Designing a nanobody against a cyanophage Pam3 gp18 domain protein

How can a small antibody grip a surface that is partly greasy and partly exposed backbone? The target, a cyanophage baseplate Pam3 plug gp18 domain-containing protein from Negativicutes, poses this problem with aromatic and aliphatic side chains on its strands, bordered by polar loops and both ends of the chain. Nonpolar patches generally invite burial, whereas polar groups need new hydrogen-bond partners if they give up water.

The target sequence is: MLSIVPLSGVPNHTFTTTIYVDETNIKLTLTTTYNEIAGYWVLDIGDSEGTLLVTCIPLIPGYNILEQYAYLEIGAAYIVPKQKVQEVWPDYDTLTSNWYLIWGNTAGDDVS

The starting nanobody is: EVQLVESGGGLVQAGGSLRLSCVASGITLRGNLLAWYRQPPGNERDWVATIWKSQTLYADSVKGRFTVSRDNAKNTLYLQMNSLEPEDTATYYCWDMRNFIWGQGTLVTVSS

Numbering runs sequentially along each chain, without an antibody numbering scheme. All structures here, and all verdicts on whether binding rises, falls or holds, come from computation rather than measurement. Each variant is built on the best design so far and compared with it.

Q: What happens when the binder's Gln55, in CDR2, is changed to Asn?

A: The variant is expected to be a much weaker binder, and the starting design stays. Gln55 hydrogen-bonds to the backbone of target Met1 and Asn105 and lies against both, along with Leu2 and Gly104. With Asn, the complex cannot be modelled reliably. The amide is the same but sits one carbon closer to the main chain, probably too short to bridge the two target segments.

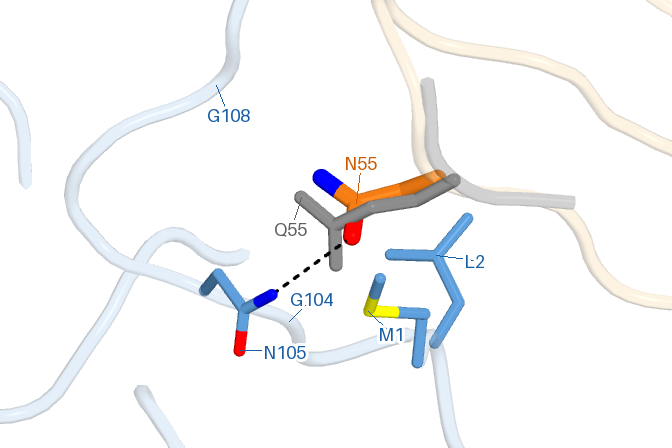
Gln55 to Asn near target Met1, Leu2, Gly104 and Asn105, with the old side chain gray, the new one orange and the target's residues blue. Here and below, any dashes link polar atoms that lie close in one sampled model; the discussion ignores those that don't recur across predictions.

Q: How does the design respond to Phe100 to Arg, in CDR3?

A: The change is predicted to be harmless but brings no gain, so it is not kept. Phe100 rests on target Pro61 and Trp99. Arg touches target Pro61 and Val88 and hydrogen-bonds to the backbone of both, while binder Trp95 loses target Val80. The new bonds may offset the lost packing.

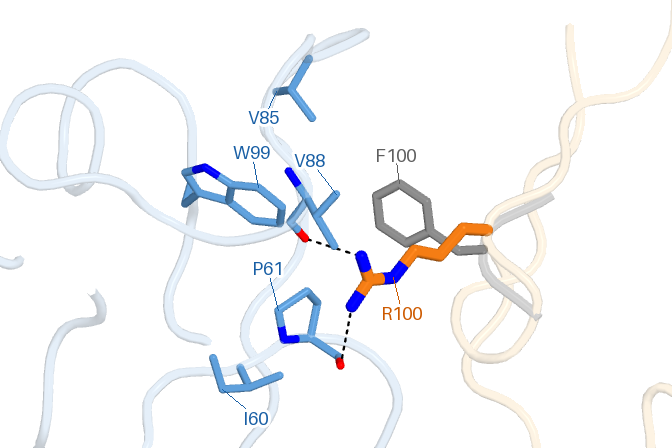
Phe100 to Arg among target Pro61, Val88 and Trp99.

Q: What follows from Gly31 to Arg in CDR1 together with Leu57 to Gly in CDR2?

A: The pair is predicted to destabilize the complex severely and is dropped. Gly31 makes a backbone hydrogen bond to target Asp110, and Leu57 covers target Leu2, Ser3 and Ile4. No trustworthy arrangement emerges for the variant. Gly could leave that largely nonpolar strip bare, or Arg could crowd CDR1; the two effects cannot be separated.

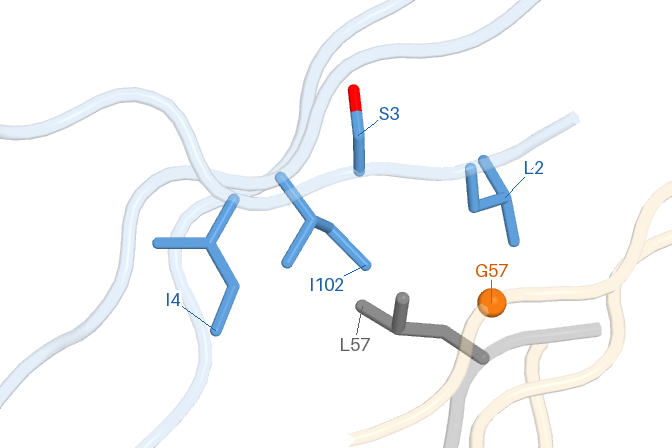
Leu57 to Gly beside target Leu2, Ser3, Ile4 and Ile102.

Q: And Leu33 to Thr in CDR1, combined with Trp95 to Ile in CDR3?

A: A far weaker binder is expected, so neither change is kept. Leu33 sits against target Tyr78 and Val80, and Trp95 against Val80 and Pro81. The variant's placement on the target is uncertain. Both replacements are smaller and may hollow out this shared hydrophobic patch, though neither can be blamed alone.

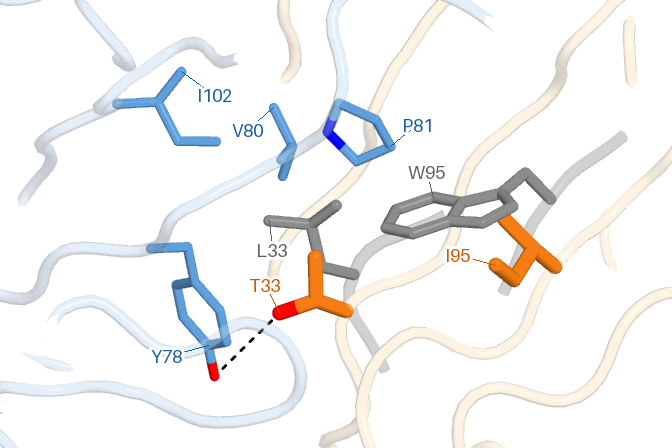
Leu33 to Thr and Trp95 to Ile near target Tyr78, Val80 and Pro81.

Q: What does Arg30 to Leu do in CDR1?

A: Predicted binding is essentially unchanged, and Arg stays. Arg30 touches target Asp110 and hydrogen-bonds to the backbone of Ser112. Leu keeps only the Asp110 contact. Elsewhere, binder Trp102 gains target Lys84 and binder Met97 loses target Tyr63. The charge and hydrogen bond seem dispensable, perhaps because water competes well at the target's tail.

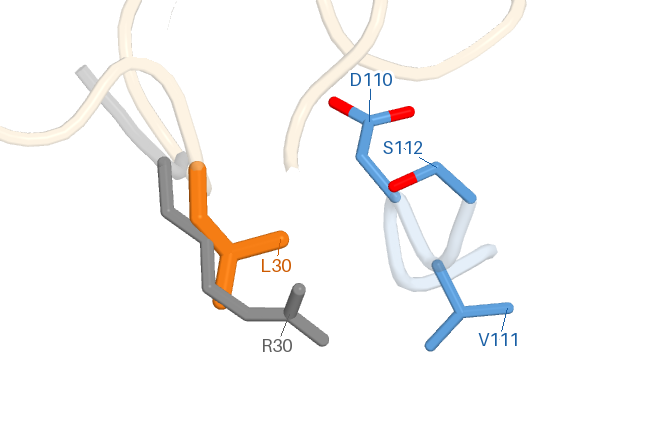
Arg30 to Leu beside target Asp110, Val111 and Ser112.

Q: What if Arg30 to Leu comes with Gly31 to Asn?

A: This pair is predicted to be harmless, and without an advantage it is set aside. Leu30 now leans on target Ser112, and Asn31 only grazes Asp110, losing the backbone hydrogen bond that Gly made. The shifts at binder Trp102 and Met97 recur, and binder Tyr37 gains target Lys82. These particular bonds to the tail appear to count for little.

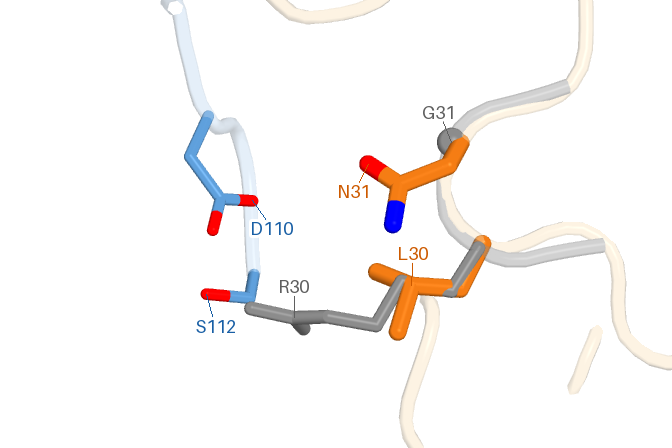
Arg30 to Leu and Gly31 to Asn near target Asp110 and Ser112.

Q: How does Leu57 to Val fare?

A: It is predicted to be harmful, and Leu remains. Where Leu spans target Leu2, Ser3 and Ile4, Val reaches only Leu2, and binder Trp95 also loses target Val80. Both side chains are hydrophobic, so the difference probably lies in length and shape.

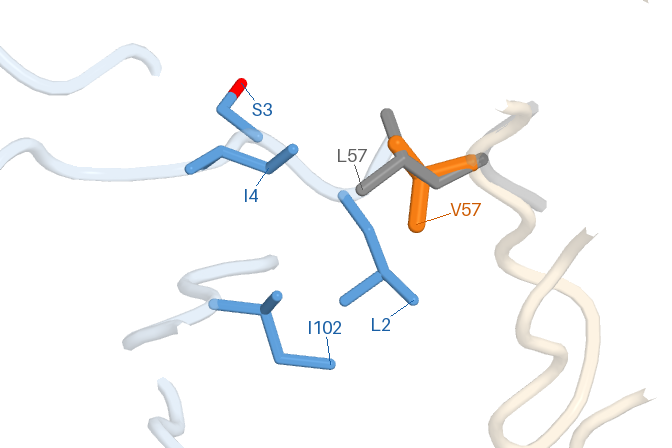
Leu57 to Val against target Leu2, Ser3 and Ile4.

Q: What comes of Arg98 to Lys with Asn99 to Ser, both in CDR3?

A: The variant is expected to be a stronger binder and becomes the best design so far. Arg98 only brushes target Gly62, and Asn99, like both replacements, makes no lasting target contact. Binder Trp102 gains target Lys84, but it also does so in the neutral Arg30 variants. The contacts therefore do not explain the gain, and neither change can take sole credit.

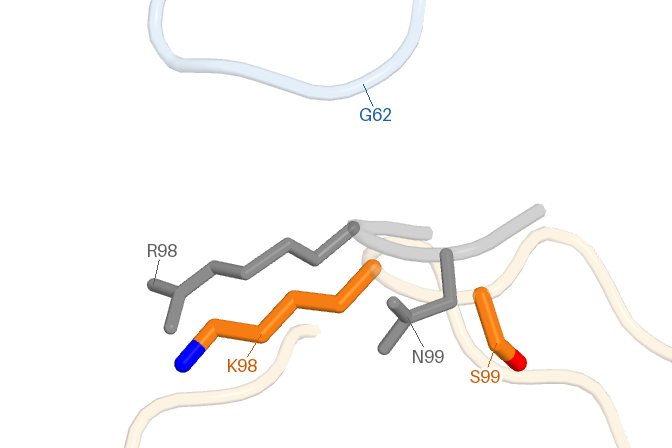
Arg98 to Lys and Asn99 to Ser, with target Gly62.

Q: What is the effect of Lys53 to Gly, in CDR2?

A: The change is predicted to stabilize the complex and is carried forward. In the design it replaces, Lys53 hydrogen-bonds to the backbone of target Thr106 and touches Gly108. Gly makes only a glancing contact with target Asp109. Lost contacts do not account for a gain; perhaps Gly eases the CDR2 turn or spares the cost of immobilizing a long side chain.

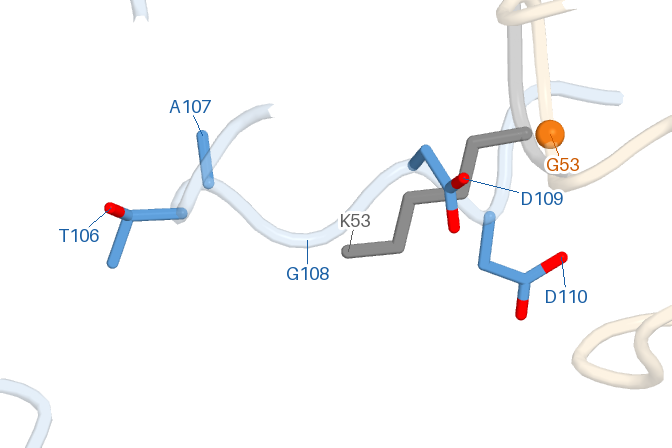
Lys53 to Gly beside target Thr106, Gly108 and Asp109.

Q: What about Gly31 to Ile?

A: A weaker binder is expected, so Gly stays. By now Gly31 just skims target Asp110. Ile finds no stable contact, and binder Phe100 loses one it has acquired with target Pro81. Since Asn was tolerated alongside Leu30, the trouble may be a branched, greasy side chain that strains the loop and buries nothing.

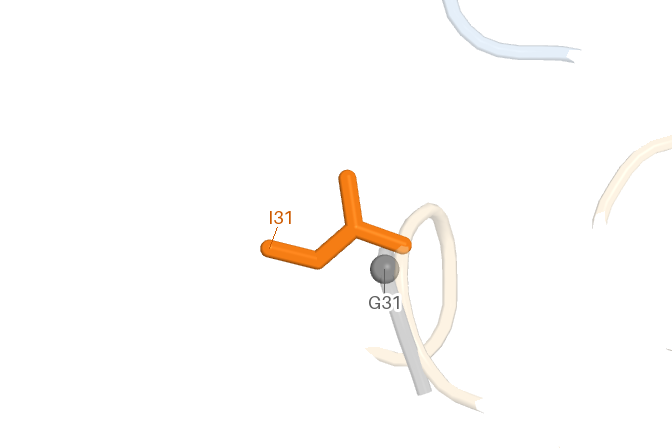
Gly31 to Ile, with no target residue close enough to be drawn.

Q: How do Gly53 to Ser and Leu57 to Asn behave together?

A: They are predicted to be very harmful and are discarded. Unlike Gly, Ser53 touches target Gly108 and hydrogen-bonds to both the backbone and side chain of Asp109. Asn57 touches target Leu2 and bonds to its backbone, but gives up Ser3 and Ile4. The added bonds do not rescue the design. Lost coverage at position 57 would echo the Val result, although Ser53 may share the blame.

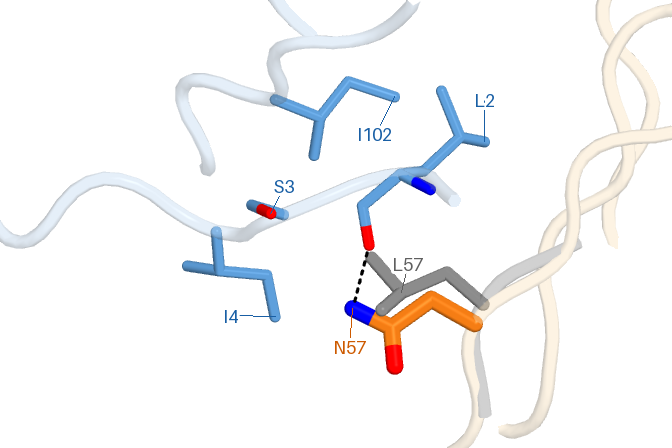
Leu57 to Asn beside target Leu2, Ser3 and Ile4.

Q: What happens with Phe100 to Val?

A: This change is predicted to destabilize the complex and is not kept. Phe100 lies against target Pro61, Pro81 and Trp99, whereas Val holds on to nothing. Given that Arg was tolerated earlier, reach seems to matter more here than hydrophobicity alone.

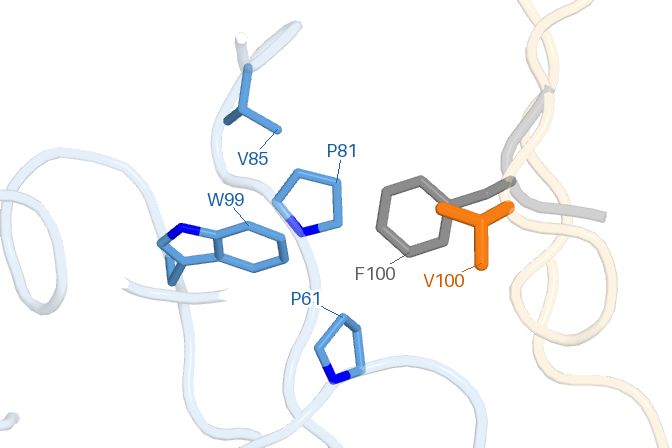
Phe100 to Val near target Pro61, Pro81 and Trp99.

Q: How does Ser54 to Asp, in CDR2, affect the design?

A: It is predicted to be harmless, with no benefit, so Ser remains. Ser54 scarcely meets target Asp109, and Asp has no persistent contact. The new negative charge probably stays in water, clear of the target's acidic tail.

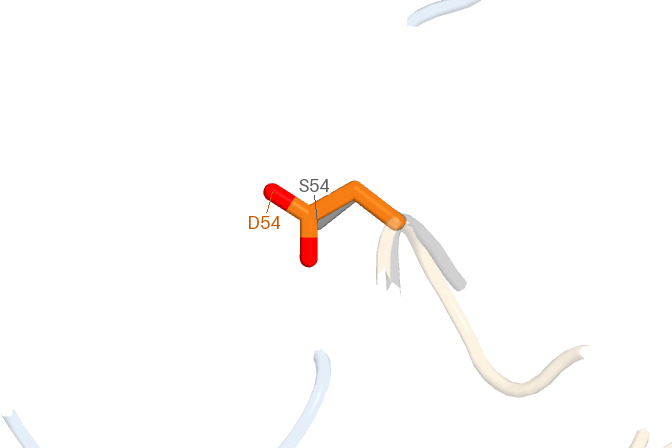
Ser54 to Asp, with no target residue near enough to be shown.

Q: And Ser54 to Thr?

A: Expected binding is about the same, and Ser again stays. Thr exchanges the faint contact with target Asp109 for packing against Asp110. One more methyl group at this exposed edge apparently adds little.

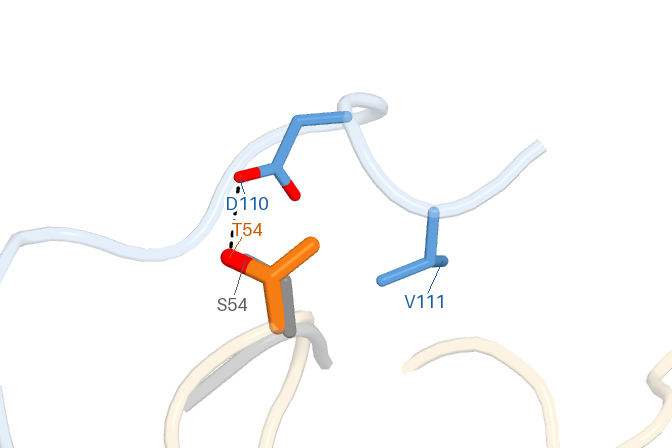
Ser54 to Thr beside target Asp110 and Val111.

Q: What results from Met97 to Ser, in CDR3?

A: The change is predicted to be helpful and is kept. Met97 presses on target Gly62, Tyr63 and Tyr78, while Ser only lightly meets Gly62 and Tyr78. Elsewhere, binder Thr50 and Leu57 gain target Ile102, binder Trp52 gains target Val111, and binder Tyr37 loses target Lys82. Removing bulk may let CDR2 settle closer to the target.

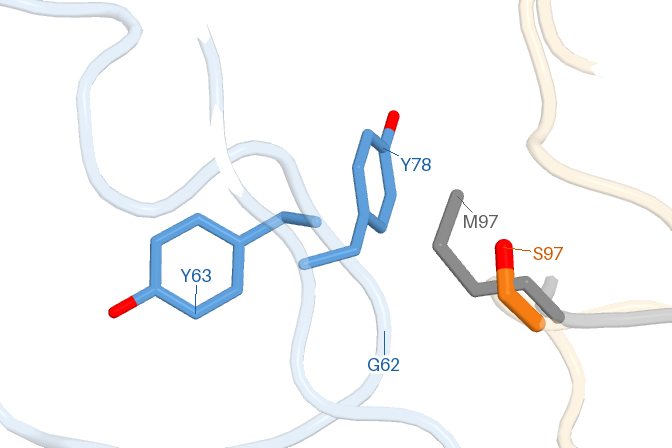
Met97 to Ser near target Gly62, Tyr63 and Tyr78.

Q: What do Leu57 to Tyr and Phe100 to Tyr do in combination?

A: Together they are predicted to destabilize the complex greatly, and both are dropped. Leu57 now covers target Leu2, Ser3, Ile4 and Ile102, and Phe100 fits among target Pro61, Pro81, Val85 and Trp99. The variant yields no dependable model of the complex. A ring may be too bulky at 57, or a hydroxyl may lack a partner at 100; either could be responsible.

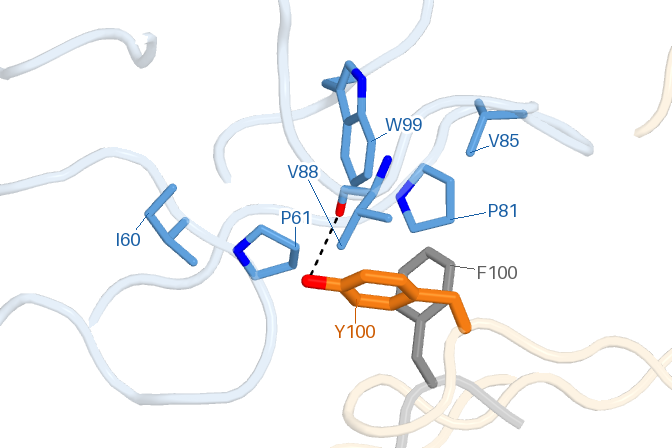
Phe100 to Tyr among target Pro61, Pro81, Val85 and Trp99.

The best design overall carries Lys53 to Gly, Met97 to Ser, Arg98 to Lys and Asn99 to Ser. It is expected to be a much stronger binder than the start, and its interface is modelled with confidence.

Its sequence is: EVQLVESGGGLVQAGGSLRLSCVASGITLRGNLLAWYRQPPGNERDWVATIWGSQTLYADSVKGRFTVSRDNAKNTLYLQMNSLEPEDTATYYCWDSKSFIWGQGTLVTVSS

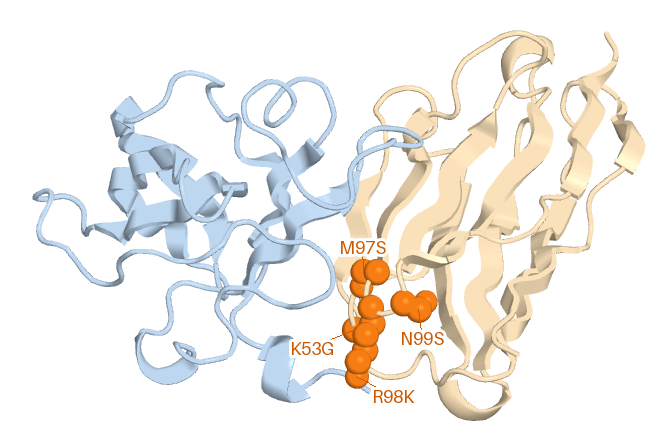
The whole final complex, with the target pale blue, the binder pale orange and the side chains that differ from the start as orange spheres.

For this target, the predictions favor a well-fitted hydrophobic core. Binder Leu33, Trp52 and Trp95 together cover target Tyr78, Val80 and Pro81, and Leu57 spans target Leu2 to Ile4 and Ile102. Binder position 100 needs a side chain long enough to reach target Pro61, such as Phe or Arg. Among polar contacts, the clearest preference is for Gln55, whose amide reaches the backbone of target Met1 and Asn105. Framework Tyr37 and Trp47 add hydrogen bonds to the backbone of target Pro81 and Lys82, though neither was varied.

Small residues are favored at binder positions 53 and 97, as is the Lys98 and Ser99 pair, while positions 30 and 54 tolerate the replacements tried. The predictions argue against shortening the side chains at 55, 57 or 100, shrinking 33 and 95 together, placing Ile at 31, or trading nonpolar coverage for extra hydrogen bonds to the target's tail.